# Minibinder variants against an ABM domain-containing protein

The target is an ABM domain-containing protein from the Terrabacteria group.

Target sequence: MVTEVAIFIALPGKEEELGQGIIQGIEFIRQHPECISANATRCLEKPGRYMLSVVWSSLEAHVNDFRNSALFAQWRAPINGLFEEKPEVYHYQAY

Starting binder sequence: SLEEFRRKAEQITNNLIKQLIEVTKQYIQSVEKAIESGKSSSKEDGLKEAIKNTKLFVAAVVILIEGFIEKMETAIREALGLPPPKDSKLQR

Modelled complex:
């Protein structure tokens, strides 16, 4: 099990639209068979900065299976063009 | 080899077709629900929902096509003996 943490930073003037798009799109992440849980939170200090937290059954489930699925496209559709390029994405494991 | 390229290219193309079929089926179902709901409550709200779903479908199709192009470039570079491209714009 790994936890993906992705940081999305809205383009200027897209702060609210990005937040709503993440709420809409996250349902497609939750539909993936290897997704254990998915949650979105917003940064209190920096408006328009959002954290996506997804627990995957494995790293490969995220980077191979989900990334190459139709669900990935449906997740991205409501947020495409609303955030700064190359979101910061790391994977975390229990120790 | 060109035989390895052909195999990969066919798989990449077949995967795109499968993905397009899946998103199309879900899109059509979403529009049917919007029409049905609009007929029983507000026709204008049903139309707004259907148009929203159509725009989301187009966005999803564009993302699938961009992913296909990236995978094909990677396969072509491999066949030419070139290093893979830099990280995808479609990373999370």
């Amino acid at each position: 099990m790994v936890t993906e943490v992705a940081i999305f930073i809205a383009l200027p003037g897209k702060e609210e639209e990005l937040g709503q798009g993440i709420i809409q799109g996250i349902e497609f992440i939750r539909q993936h068979p290897e997704c254990i849980s998915a949650n979105a939170t917003r940064c209190l200090e920096k408006p328009g900065r959002y954290m996506l937290s997804v627990v995957w059954s494995s790293l490969e489930a995220h980077v191979n299976d989900f990334r190459n699925s139709a669900l990935f496209a449906q997740w991205r559709a409501p947020i495409n063009g609303l955030f700064e390029e190359k979101p910061e994405v790391y994977h975390y494991q229990a120790y | 080899s060109l035989e390895e390229f052909r195999r990969k290219a066919e798989q990449i193309t077949n995967n795109l077709i499968k993905q397009l079929i899946e998103v199309t089926k879900q899109y059509i179902q979403s529009v049917e629900k919007a029409i049905e709901s609009g007929k029983s409550s507000s026709k204008e709200d049903g139309l707004k929902e259907a148009i929203k779903n159509t725009k989301l479908f187009v966005a999803a199709v564009v993302i699938l096509i961009e992913g296909f192009i990236e995978k094909m470039e990677t396969a072509i570079r491999e066949a030419l003996g070139l290093p893979p491209p830099k990280d995808s714009k479609l990373q999370r």

The structures and binding effects described here may be plausible, but all are computed rather than measured.

## 1. Ser88→Asn

True or false: the Ser88→Asn variant and the starting design are predicted to bind about equally? True. In the binder's loop, Ser88 only grazes target Arg67, and asparagine finds no lasting partner, so little seems at stake. The starting design remains the running best.

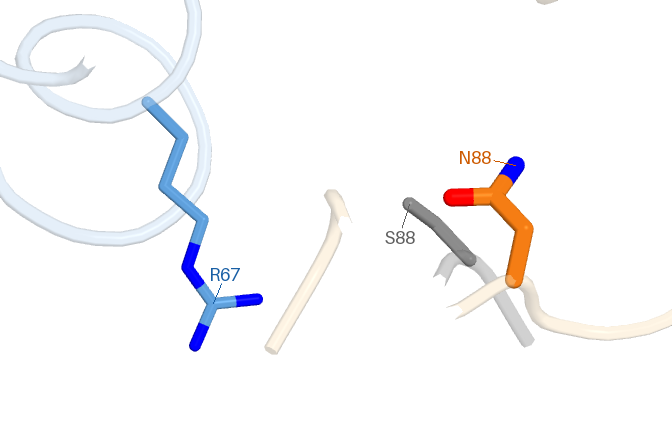
Ser88→Asn near target Arg67, with the old side chain in gray, the new one in orange and target residues in blue. Only one of the repeated predictions is pictured each time, with dashes for its possible hydrogen bonds; only those that persist from model to model count as bonds in the text.

## 2. Ile63→Phe

Is the Ile63→Phe variant likely to gain or lose affinity? It is predicted to lose some. From the binder's second helix, Ile63 rests against target Phe72, Ala73, Arg76, Ala77 and Asn80. Phenylalanine gives up Ala77 and Asn80, suggesting that its rigid ring fits this patch poorly. Ile63 stays.

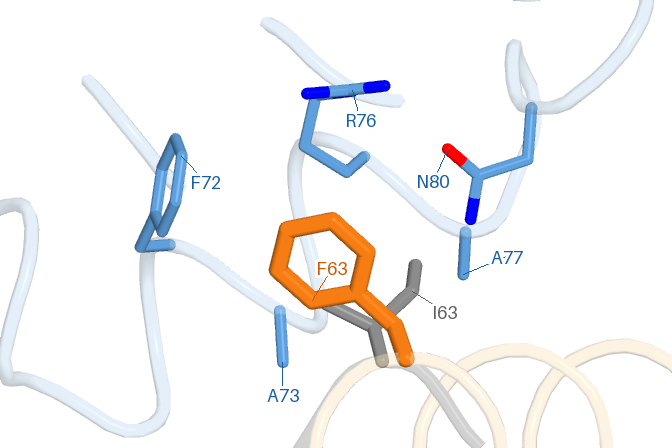
Ile63→Phe with target Phe72, Ala73, Arg76, Ala77 and Asn80.

## 3. Glu22→Phe and Gln26→Val

After Glu22→Phe and Gln26→Val, does predicted binding go down? No, it stays level. On the binder's first helix, Phe22 settles against target Ala70, which glutamate only brushes, while Val26 loses glutamine's hydrogen bond to target Gln74. Binder Lys71 also gains packing against target Asn68. Gains and losses may cancel, and neither mutation is kept.

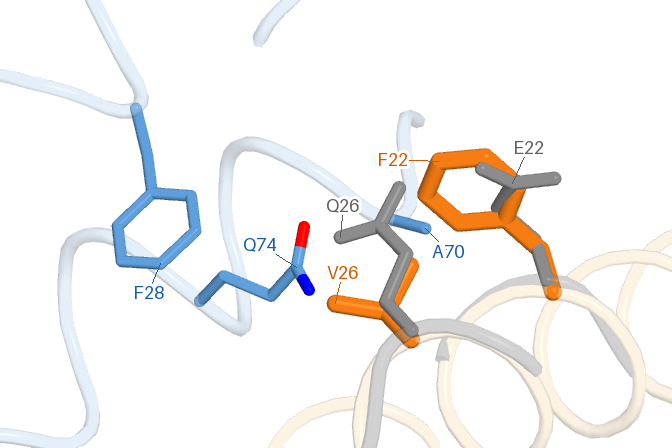
Glu22→Phe and Gln26→Val with target Phe28, Ala70 and Gln74.

## 4. Leu56→Thr and Lys89→Asp

What impact do Leu56→Thr and Lys89→Asp have on binding? A negligible one is predicted. On the second helix, Thr56 meets target Ala77 and Pro78 as leucine does, so a smaller side chain may suffice. In the loop, Asp89 loses only lysine's faint contact with target Arg76 and Glu85. The running best is unchanged.

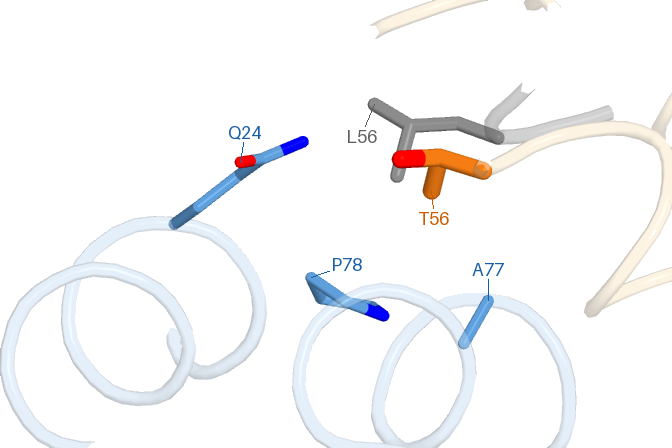
Leu56→Thr with target Gln24, Ala77 and Pro78.

## 5. Ala60→Trp

How does Ala60→Trp affect affinity? Predicted affinity decreases. Ala60, on the second helix, sits against target Ala73, whereas tryptophan lies against target Gln74. Despite new contacts elsewhere, binder Val23 loses target Gln74, and binder Leu56 loses target Ala77 and Pro78. The large ring probably disrupts a close fit, and Ala60 stays.

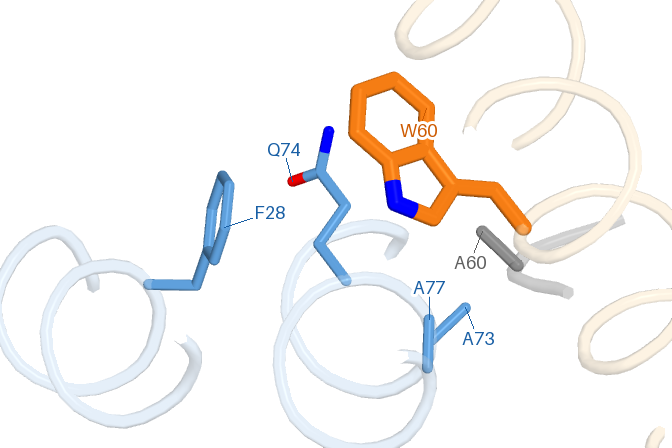
Ala60→Trp with target Phe28, Ala73, Gln74 and Ala77.

## 6. Arg92→Ala

Is Arg92→Ala a gain, a loss or a wash? A predicted gain. At the binder's very end, Arg92 only skims target Pro87 and Val89, while alanine nestles against Phe8 on a target strand. A methyl group plausibly suits that aromatic surface better than a positively charged side chain. Ala92 enters the running best.

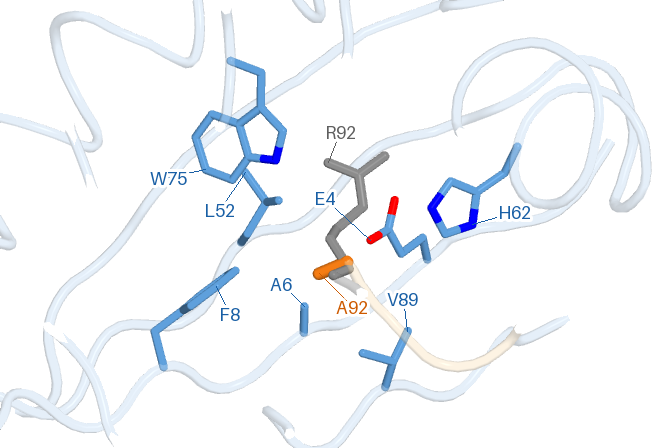
Arg92→Ala with target residues including Phe8, His62, Trp75 and Val89.

## 7. Leu64→Phe

Is it true that the Leu64→Phe variant and the running best bind about equally? No, the variant is predicted to bind worse. On the second helix, phenylalanine trades leucine's contact with target Ala73 for Ser69 and Ala70. Binder Gln19 gains contacts there too, but binder Ile63 loses target Phe72. The ring appears to unsettle the central packing, and Leu64 stays.

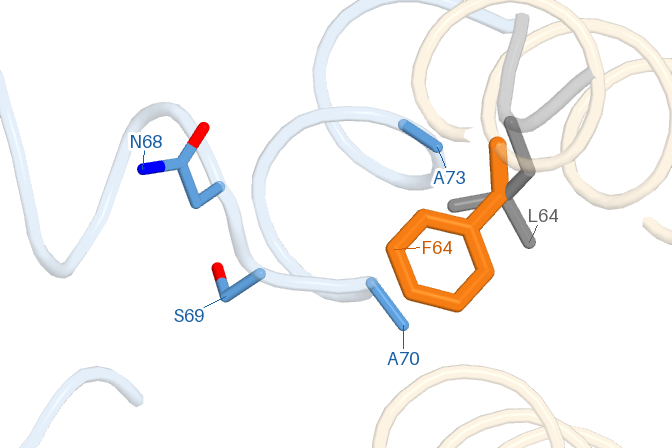
Leu64→Phe with target Asn68, Ser69, Ala70 and Ala73.

## 8. Val23→Arg and Ala92→Asp

Should Val23→Arg with Ala92→Asp raise or lower affinity? A large drop is predicted. In the running best, Val23 on the first helix touches target Gln74, and terminal Ala92 touches target Phe8. The variant cannot be placed reliably on the target, so its contacts offer no explanation. Both mutations put charge at a packing site, but neither can be blamed alone. Both are discarded.

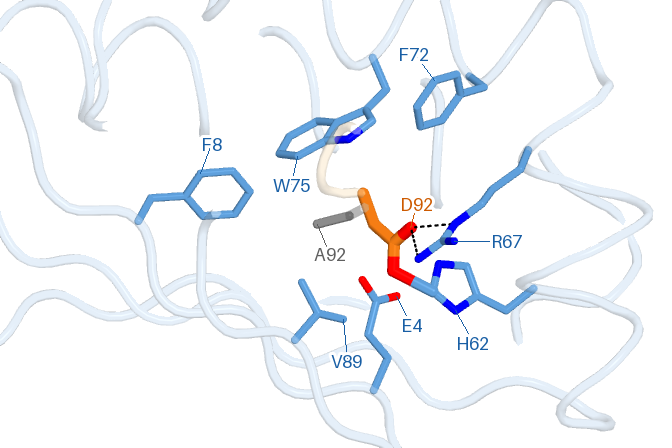
Ala92→Asp with target residues including Glu4, Phe8 and Arg67.

## 9. Val62→Glu and Ala92→Arg

Does predicted binding fall after Val62→Glu and Ala92→Arg? Yes, it does. Position 62, on the second helix, has no stable target contact with either side chain. Arg92 leaves target Phe8 for Phe72 and Arg67, bringing positive charges together. Repulsion would fit arginine's earlier showing here, though Glu62 may also contribute. Neither mutation is kept.

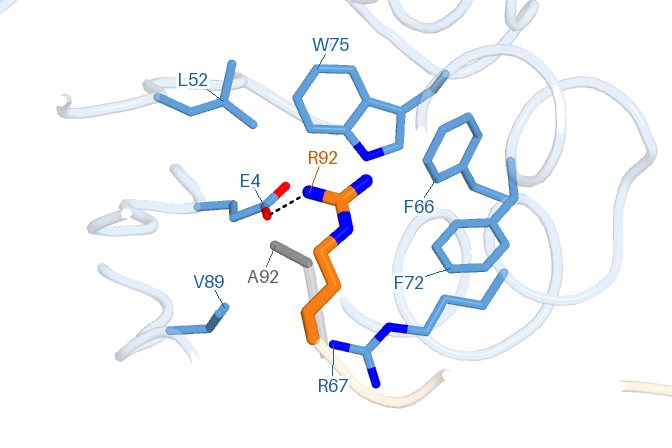
Ala92→Arg with target residues including Arg67, Phe72 and Trp75.

## 10. Lys52→Tyr

How much does Lys52→Tyr matter for binding? Very little, by prediction. Lys52, on the second helix, hardly reaches target Gln24, while tyrosine lies against it and forms a hydrogen bond. Binder Glu22 and Ala92 gain packing, but binder Ile63 loses target Ala77. The added contacts bring no clear benefit, and the running best stands.

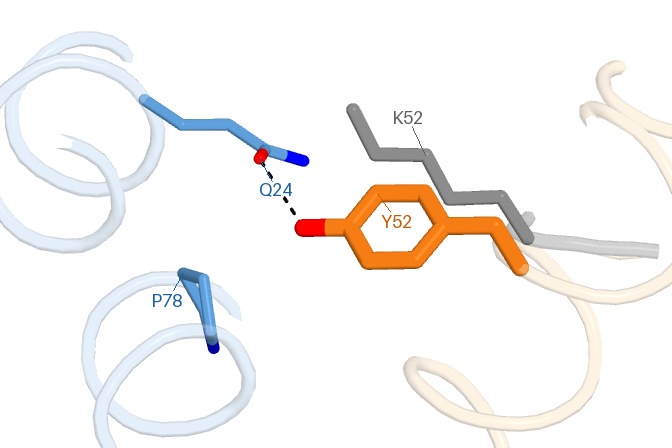
Lys52→Tyr with target Gln24 and Pro78.

## 11. Gln19→Asn

What does Gln19→Asn do to affinity? Computed affinity increases. On the first helix, Gln19 hydrogen-bonds to the backbone of target Asn68 and touches Ala70. Asparagine preserves these contacts, adding a bond to the target's Ala70 backbone and packing against Ser69. Binder Asn15 now bonds to the target's Asn68 backbone, and binder Glu22 and Val23 meet target Ala70. The shorter amide probably lets the helix sit closer. Asn19 is carried forward.

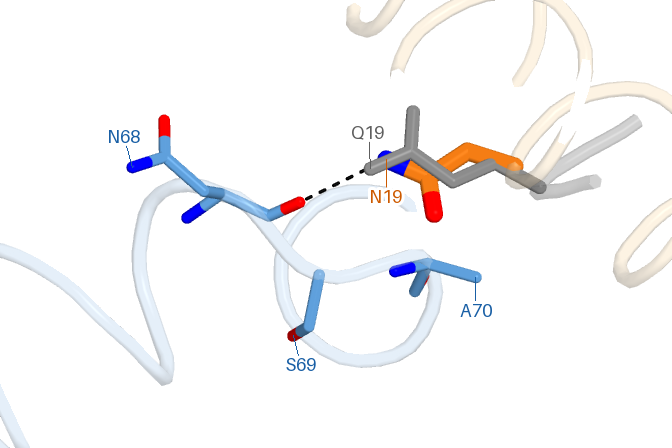
Gln19→Asn with target Asn68, Ser69 and Ala70.

## 12. Leu64→Lys

A quick check on Leu64→Lys: gain, loss or wash? A large predicted loss. Lysine keeps this second-helix position against target Ala73 and even bonds to the backbone of target Arg67 and Ser69. Those bonds probably cannot repay the cost of partly burying a charge where leucine fits. Leu64 stays.

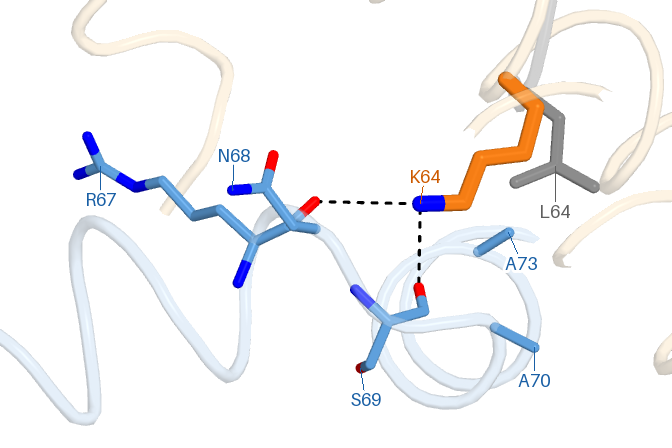
Leu64→Lys with target residues including Arg67, Ser69 and Ala73.

## 13. Asn19→His

True or false: the Asn19→His variant matches the running best in predicted binding? False; it does worse. Histidine still touches target Ser69 and Ala70 but loses the hydrogen bonds to the target backbone. The supporting contacts that binder Asn15, Glu22 and Val23 make in this region also disappear. The ring apparently cannot reproduce the amide's geometry, and Asn19 stays.

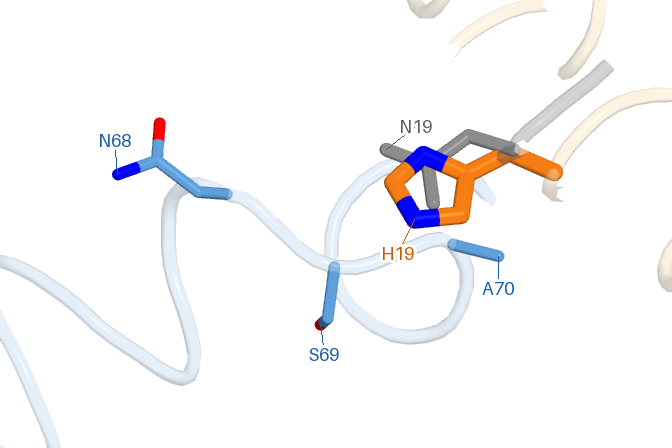
Asn19→His with target Asn68, Ser69 and Ala70.

## 14. Gln91→Trp

Is Gln91→Trp likely to add or cost affinity? Neither; affinity is expected to hold. In the loop, Gln91 bonds through its backbone to target His62 and Arg67. Tryptophan's backbone bonds to target Arg76 instead, and the residue spreads over target Arg76, Phe83, Lys86 and Pro87. This looks like an even exchange, and Gln91 stays.

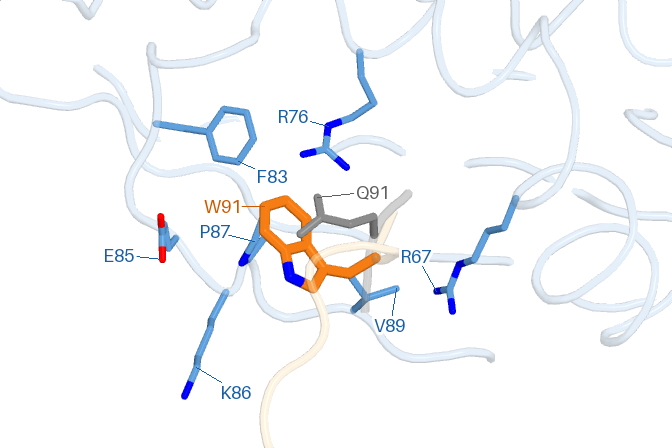
Gln91→Trp with target residues including Arg76, Phe83, Lys86 and Pro87.

## 15. Lys89→Ser

Does binding weaken after Lys89→Ser? No, it is predicted to stay level. Lys89 has no persistent target contact in the running best, while serine bonds through its backbone to target Arg76. Such a bond needs no particular side chain and may be worth little in a loop. The mutation is not kept.

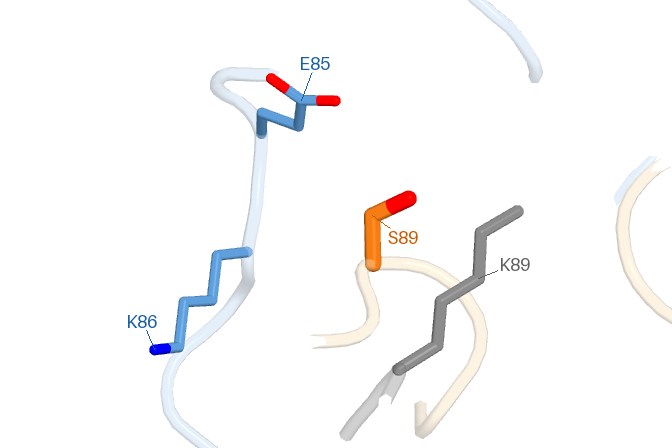
Lys89→Ser with target Glu85 and Lys86.

## 16. Ala92→Glu

How would you describe the impact of Ala92→Glu on predicted binding? Negligible, most likely. Glutamate retains alanine's contact with target Phe8 and adds packing and a salt bridge with target Arg76. The binder's last position therefore need not be small, which suggests that arginine's difficulty lies in its positive charge or in missing Phe8. Ala92 stays.

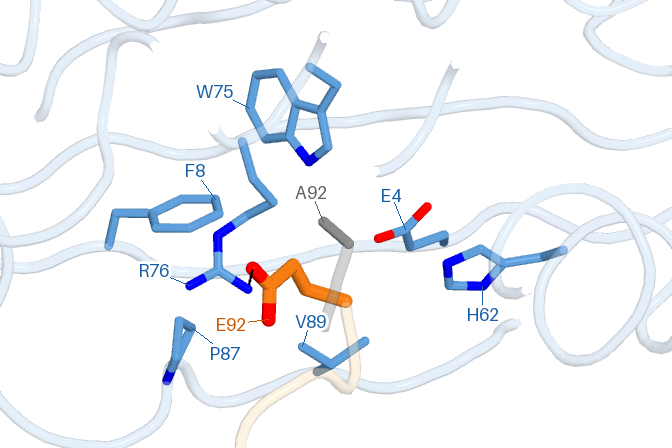
Ala92→Glu with target residues including Phe8, Trp75 and Arg76.

## 17. Asp87→Phe

What effect does Asp87→Phe have on affinity? None is discernible in the prediction. In the binder's loop, Asp87 lies against target Lys86 and forms a salt bridge with it, while phenylalanine keeps only the packing. The bridge may add little, or the ring may compensate along lysine's hydrocarbon stem. Asp87 stays.

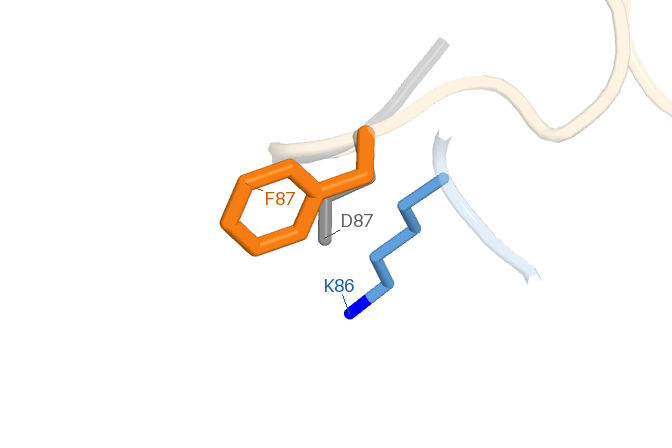
Asp87→Phe with target Lys86.

## 18. Lys52→Tyr and Lys71→Asn

Are Lys52→Tyr and Lys71→Asn together a gain, a loss or a wash? A predicted gain. On the second helix, Tyr52 again packs and hydrogen-bonds with target Gln24, and Asn71 preserves lysine's hydrogen bond to target Asn68. Target Arg67 gains a salt bridge with binder Glu70 and packing from binder Leu90, while losing its bond to binder Gln91.

Tyr52 alone makes little difference in an earlier background, so removing positive charge near target Arg67 may be what helps. Asn71 is never tested alone, however, and the benefit could require both mutations. Both are carried forward.

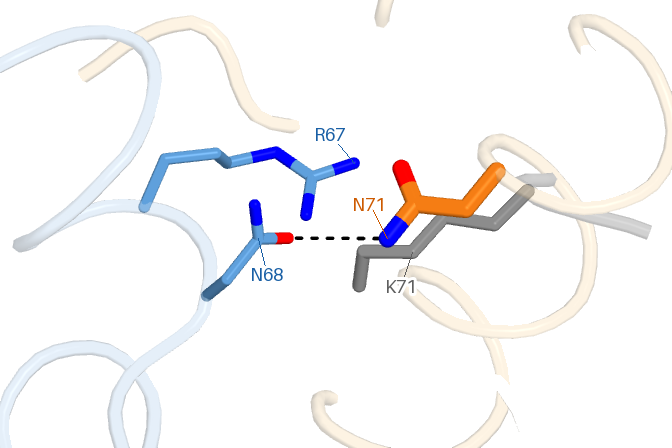
Lys71→Asn with target Arg67 and Asn68.

## 19. Ile63→Val

True or false: the Ile63→Val variant and the running best are expected to bind about equally? True. Valine holds target Phe72, Ala73 and Arg76 from the second helix, letting go of Asn80. That contact seems dispensable, so phenylalanine's poorer result here more likely reflects bulk or shape. Ile63 stays.

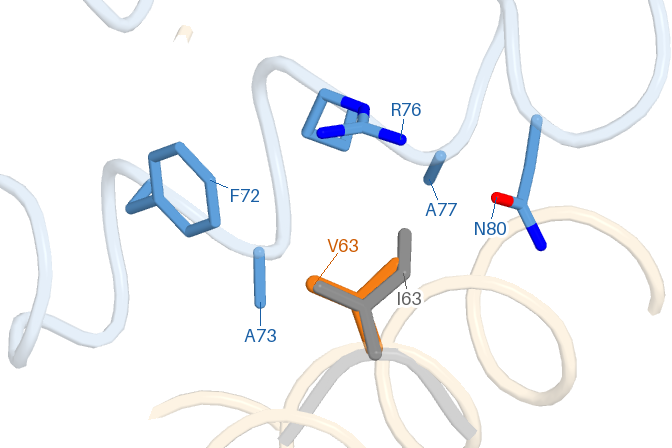
Ile63→Val with target Phe72, Ala73, Arg76, Ala77 and Asn80.

## Which design comes out best?

The best design carries Gln19→Asn, Lys52→Tyr, Lys71→Asn and Arg92→Ala. It is predicted to bind far better than the starting design, and its interface is modelled with confidence.

Final binder sequence: SLEEFRRKAEQITNNLIKNLIEVTKQYIQSVEKAIESGKSSSKEDGLKEAIYNTKLFVAAVVILIEGFIENMETAIREALGLPPPKDSKLQA

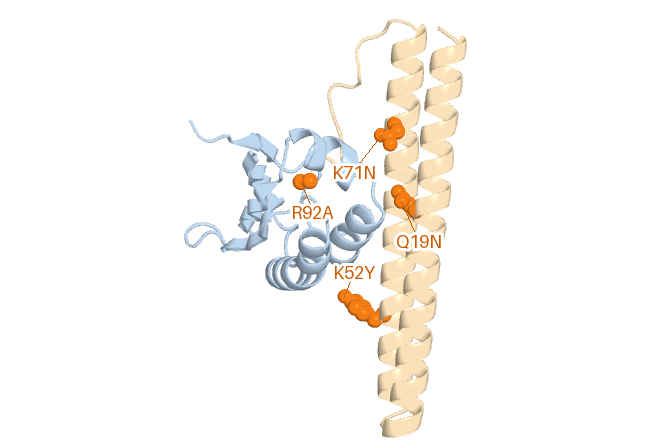
The final complex, with the target in pale blue, the binder in pale orange and side chains that differ from the start as orange spheres.

## What does this target want from a binder?

The predictions favor compact, nonpolar side chains against the target's helical stretch from Phe72 to Pro78: alanine at binder position 60, isoleucine or valine at 63 and leucine at 64, supported by Leu56 and Ala59. The aromatic rings tried at 60, 63 and 64 all lower predicted binding, and lysine at 64 lowers it sharply.

Along target Asn68 to Ala70, they favor short amides. Binder Asn19 bonds to the target backbone and outperforms both glutamine and histidine, while binder Asn71 is favored together with Tyr52, which reaches target Gln24.

At binder position 92, they favor a residue that reaches target Phe8, with alanine and glutamate about equal. Arginine is best avoided there, as is the combination of Arg23 and Asp92. Binder loop positions 87, 88, 89 and 91 tolerate the mutations tried without improving, and an extra contact alone is no assurance of better predicted binding.